# Substitutions in a minibinder against a rhodanese domain-containing protein

The target is a rhodanese domain-containing protein from Neocallimastigaceae.

Target sequence: MGNLISGISNDDRISCEEYNEILKSNKPHVLIDVRPKGAFQAGALENAINIPKADLVDNVERIQDLLKKKAEEVNENEVPLYLICRSGITSSLSIPILKKQGIISKDVKGGLLEWKSKINPQFPI

Starting minibinder sequence: QSLLEYQAEDLLAEKATPKQQRRVERARKIYERDLRRVKKKGGSKKDYEKALENYVRRLIKVFQ

All structures and binding effects described here come from computation, not from experiment.

## 1. E14->D

Following E14->D, the binder is predicted to hold the target far less tightly. Binder E14, in the loop after helix 1, forms a salt bridge with target K53, and with aspartate there the complex cannot be modelled reliably. Aspartate keeps the charge but is one methylene shorter, which suggests that reach matters. The starting design remains the parent sequence, on which the next substitution is made.

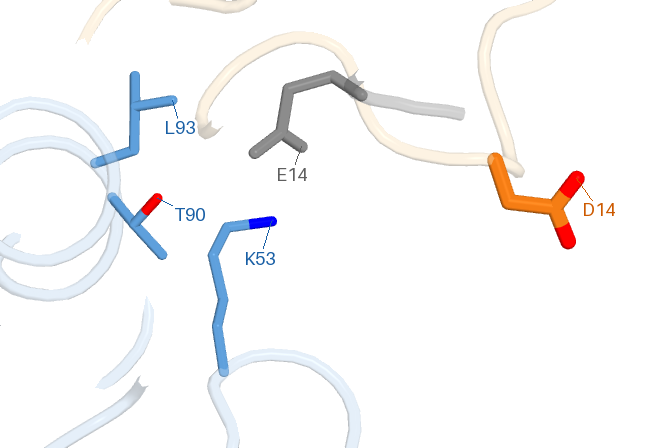
E14->D overlaid on the parent's pose, with the old side chain in gray, the new one in orange and target K53, T90 and L93 in blue. Throughout, dashed lines are the polar contacts of just the one model drawn; the text goes by what most predictions agree on, which may be fewer bonds.

## 2. Q20->K

With the parent sequence as the baseline, Q20->K raises predicted affinity. Neither residue at this helix 2 position makes lasting contact with the target. Elsewhere, the backbone of binder F63 gains a hydrogen bond to target K53. Any effect of the lysine is presumably indirect, and the contacts do not show how it arises. K20 joins the parent sequence.

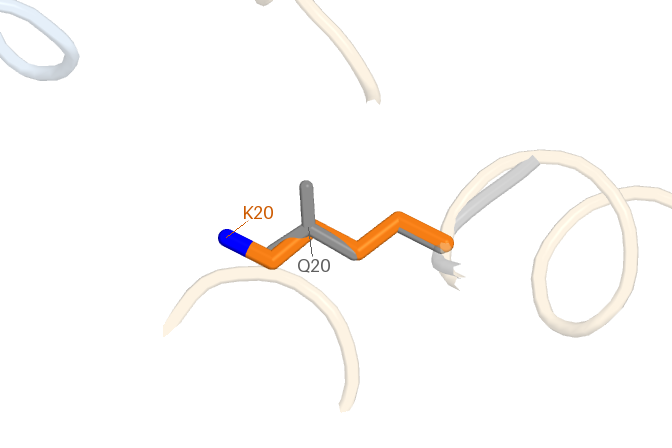
Q20->K, with the old binder laid onto the new pose and no target residue near enough to draw.

## 3. F63->M

For the F63->M variant, the computed result is a large loss of binding. Binder F63, in helix 3, hydrogen-bonds to target K53 through its backbone, and the variant has no dependable placement on the target. Methionine offers the same backbone atoms, so the rigid aromatic ring may help hold this end of the helix in position. F63 stays.

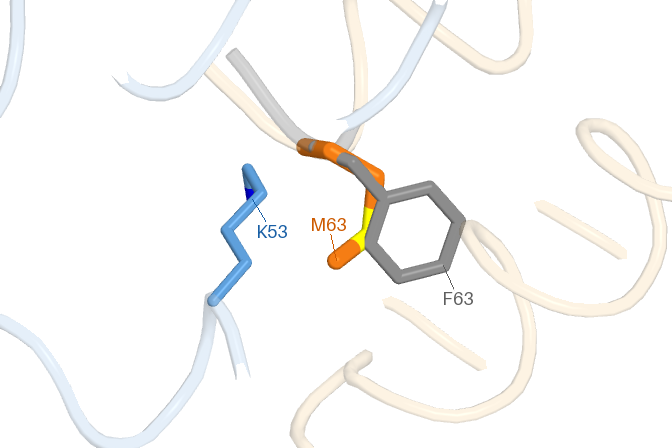
F63->M overlaid on the parent's pose, beside target K53.

## 4. L3->T

The prediction is that L3->T greatly weakens binding. Binder L3, early in helix 1, only grazes target S87, and threonine keeps no stable contact. So small a contact hardly explains so large a loss, although threonine's poorer fit to helices could contribute. The parent sequence keeps L3.

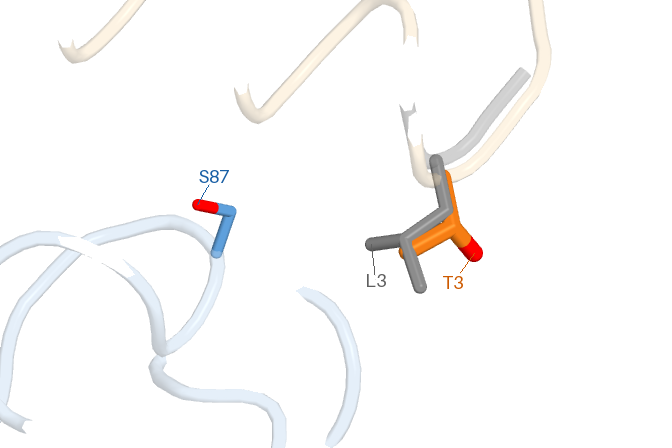
L3->T near target S87.

## 5. L11->R

Following L11->R, the binder is expected to bind much less tightly. Binder L11, in helix 1, rests against target I89, whereas the arginine variant finds no convincing binding position. A long, charged side chain is probably a poor partner for the hydrocarbon surface of an isoleucine. L11 is retained.

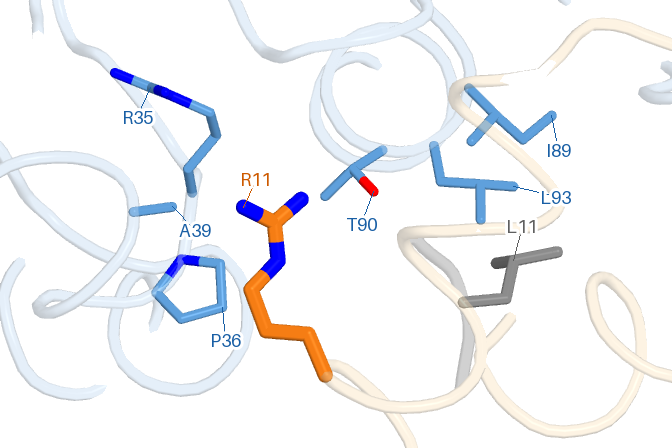
L11->R overlaid on the parent's pose, among target residues including R35, P36, I89 and L93.

## 6. E9->I

Against the parent sequence, E9->I sharply lowers modelled affinity. Binder E9, in helix 1, forms a salt bridge with target R86, and after the substitution the binder's placement becomes uncertain. Isoleucine cannot pair with arginine's positive charge, a likely reason for the loss. E9 stays.

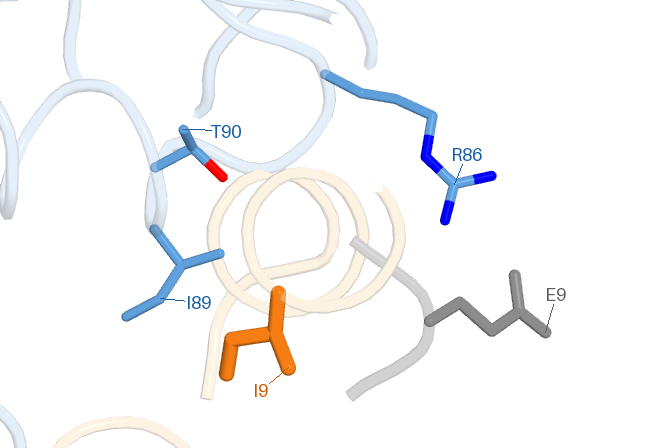
E9->I overlaid on the parent's pose, with target R86, I89 and T90.

## 7. E53->R

For the E53->R variant, predicted binding falls far below that of the parent sequence. Binder E53, in helix 3, merely brushes target L4, yet the variant yields no reliable complex. That light contact does not account for the result; reversing the charge might disturb the binder's own electrostatics. The substitution is dropped.

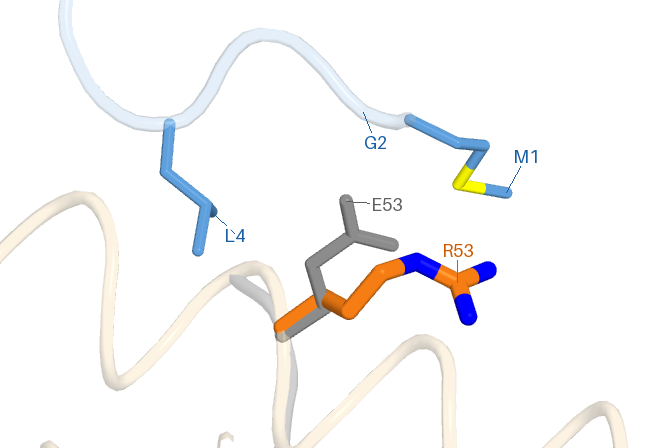
E53->R overlaid on the parent's pose, near target M1, G2 and L4.

## 8. Q7->M

The prediction is that Q7->M strengthens binding. Binder Q7, in helix 1, lies against target I89, and methionine keeps that contact while also reaching target M1 and L4. Its flexible, nonpolar chain seems to suit this hydrophobic cluster better than a polar amide does. Binder E14 also shifts its packing from target K53 to A54, while keeping its salt bridge. The parent sequence now carries Q7->M/Q20->K.

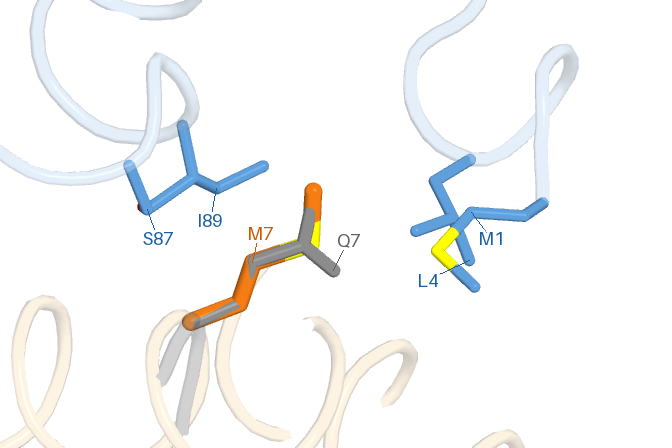
Q7->M with target M1, L4, S87 and I89.

## 9. D10->G

Following D10->G, the binder is predicted to bind far more loosely. Binder D10, in helix 1, sits against target R86, forms a salt bridge with it, and hydrogen-bonds to both the backbone and side chain of target S87. The glycine variant has no well-defined bound arrangement, plausibly because it removes the carboxylate behind this network and also loosens the helix. D10 is kept.

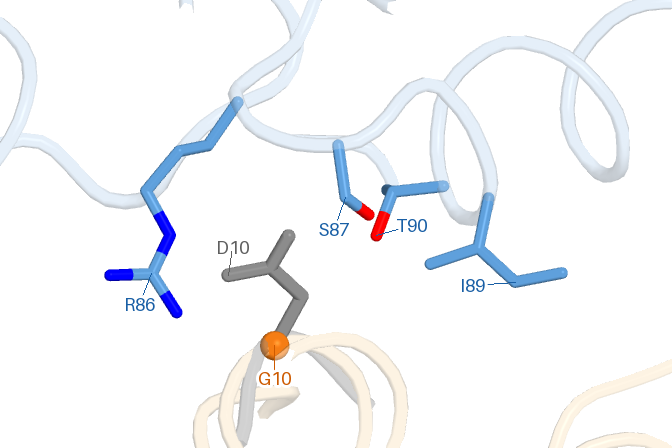
D10->G overlaid on the parent's pose, with target R86, S87, I89 and T90.

## 10. M7->I

Relative to the parent sequence, M7->I lowers computed affinity. Isoleucine still meets target I89 but misses target M1 and L4. Binder D10 loses its hydrogen bonds to target S87, and binder L11 parts from target I89. New packing of binder E14 against target K53 and binder Q64 against target L93 apparently does not compensate. Hydrophobicity alone seems insufficient here, with methionine's longer, unbranched shape fitting better. M7 stays.

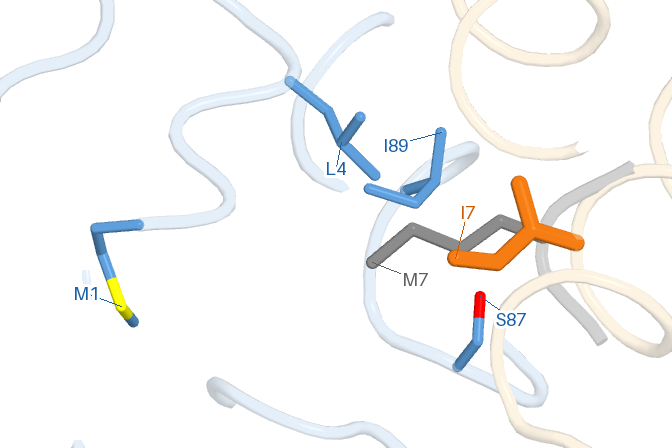
M7->I with target M1, L4, S87 and I89.

## 11. Y6->D

For the Y6->D variant, the modelled result is weaker binding than the parent sequence. Binder Y6, in helix 1, contacts target R86 and L113 and hydrogen-bonds to that arginine through its own backbone. Aspartate keeps these interactions and adds a salt bridge to target R86, while binder E14 moves its packing from target A54 back to K53. The contacts alone do not explain the decline; tyrosine's broad ring may be worth more than another charge near binder E9 and D10. Y6 is retained.

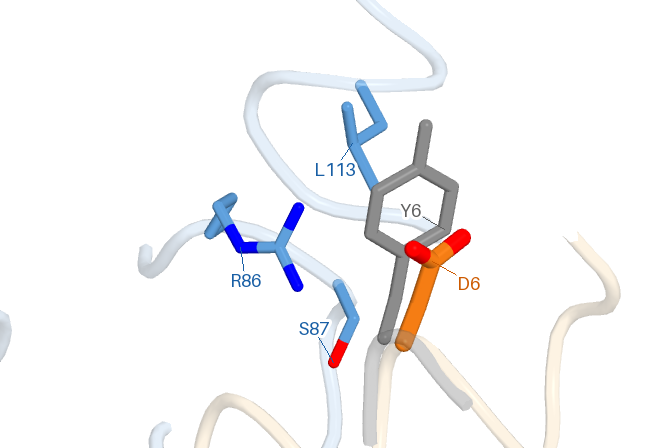
Y6->D with target R86, S87 and L113.

## 12. D10->W

The expectation is that D10->W severely weakens binding. Tryptophan cannot reproduce the aspartate's salt bridge to target R86 or its pattern of hydrogen bonds to target S87, and no trustworthy complex emerges. Since both glycine and a bulky ring fare badly, this position probably depends on a compact, charged group. D10 stays.

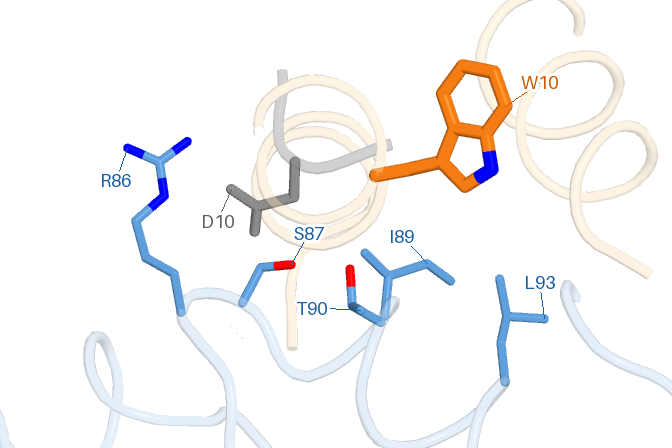
D10->W overlaid on the parent's pose, with target R86, S87, I89, T90 and L93.

## 13. E9->G

Following E9->G, the binder is expected to hold the target much less tightly. Glycine has no side chain to form a salt bridge with target R86, and the binder can no longer be placed with any certainty. As with isoleucine, the missing charge is the simplest explanation, though both replacements also favor helices less than glutamate does. E9 is kept.

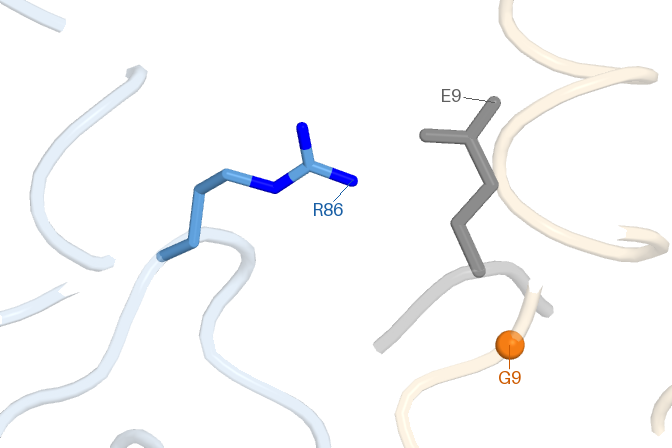
E9->G overlaid on the parent's pose, beside target R86.

## 14. L4->W

With the parent sequence as the baseline, L4->W greatly lowers predicted affinity. Binder L4, in helix 1, touches target M1, whereas tryptophan finds no persistent partner. The binder shifts on the target, separating binder M7 from target L4 and binder E14 from target A54. The large ring may be hard to accommodate, disturbing contacts well beyond its own position. The binder keeps L4.

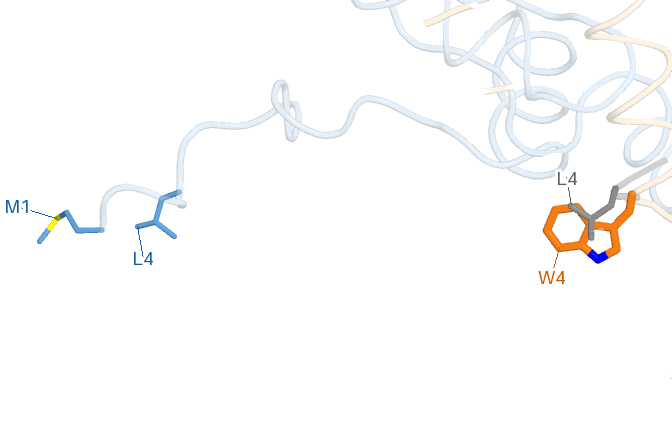
Binder L4->W near target M1 and L4.

## 15. A13->I

For the A13->I variant, the computed outcome is a steep drop in binding. Binder A13, at the end of helix 1, makes only glancing contact with target P36, and the variant's bound position is unresolved. There may be little room for a larger, beta-branched side chain, which also suits a helix less well than alanine. A13 stays.

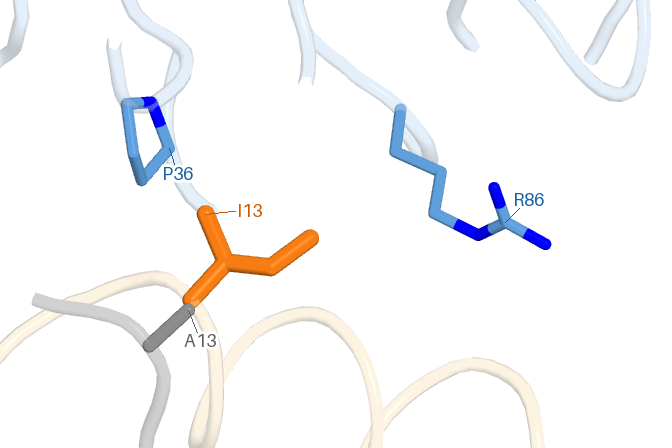
A13->I with target P36 and R86.

## 16. E14->N

The prediction is that E14->N greatly weakens binding. In the current parent sequence, binder E14 pairs with target K53 and leans against target A54; with asparagine, no credible binding arrangement is found. Asparagine is both shorter and neutral. Together with the aspartate result, this suggests that the loop needs a negative charge at glutamate's full reach. E14 is retained.

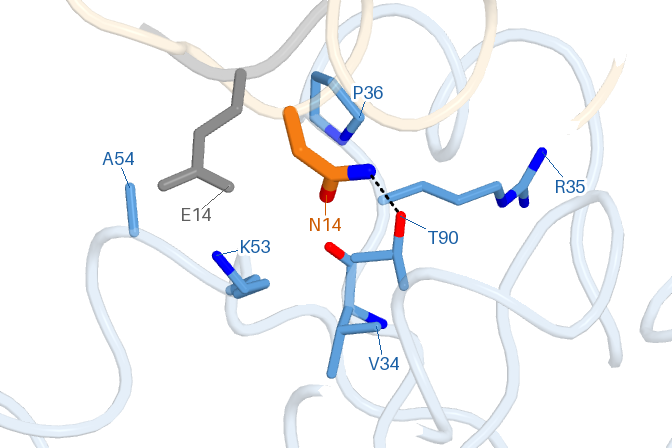
E14->N among target residues including P36, K53, A54 and T90.

## 17. L11->V

Following L11->V, the binder is predicted to bind far less tightly. Valine is nonpolar like the leucine that meets target I89, yet the complex becomes too uncertain to interpret. Valine is shorter and less suited to a helix, so this round and the arginine round point to a need for both leucine's shape and its hydrophobicity. L11 stays.

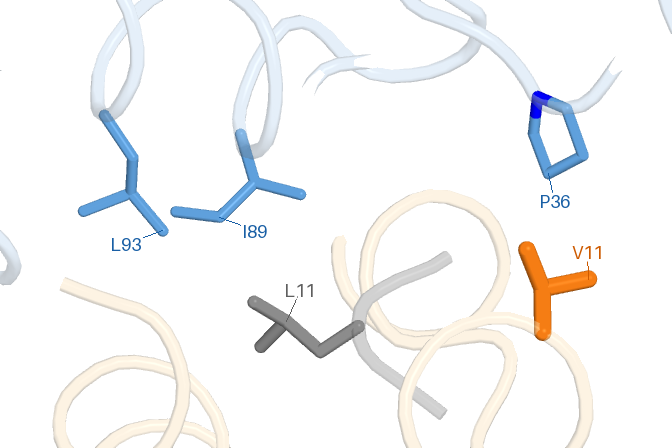
L11->V overlaid on the parent's pose, with target P36, I89 and L93.

## 18. I60->T

Compared with the parent sequence, I60->T sharply reduces expected affinity. Binder I60, in helix 3, nestles among target L4, I5 and I89, and the threonine variant has no reliable position on the target. Threonine keeps the beta branch but is smaller and carries a hydroxyl, which probably suits this nonpolar patch poorly. I60 is kept.

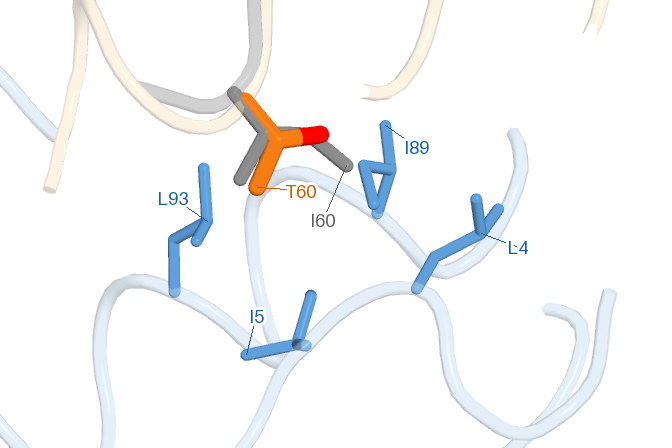
I60->T overlaid on the parent's pose, with target L4, I5, I89 and L93.

## The resulting design and what the target wants

The best design carries Q7->M/Q20->K. It is predicted to bind far better than the starting design, and its interface is modelled with confidence.

Final sequence: QSLLEYMAEDLLAEKATPKKQRRVERARKIYERDLRRVKKKGGSKKDYEKALENYVRRLIKVFQ

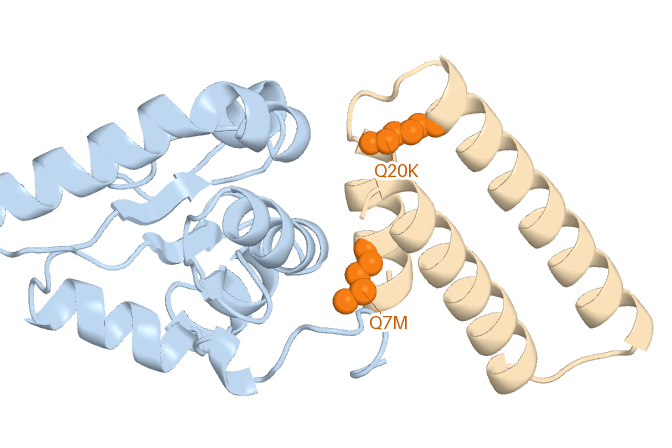
The whole final complex, with the target in pale blue, the binder in pale orange and the Q7->M/Q20->K side chains as orange spheres.

The predictions favor a binder that covers target M1, L4, I5 and I89 with nonpolar side chains of the appropriate shape. On the binder, that means a long, flexible methionine at position 7, leucines at 3, 4 and 11, and isoleucine at 60.

They also favor precisely placed acids beside this patch: binder E9 for target R86, binder D10 for target R86 and S87, and binder E14 for target K53. Aromatic residues are preferred over the alternatives tried at binder position 6, against target R86 and L113, and at position 63, whose backbone bonds to target K53. Binder K20, A13 and E53 are favored too, despite little or no direct contact.

The changes to avoid, by these predictions, are removing or shortening the interface acids, putting polar or charged groups into the hydrophobic patch, trading long nonpolar side chains for shorter beta-branched ones, adding bulk at binder positions 4 or 13, and reversing the charge at binder position 53.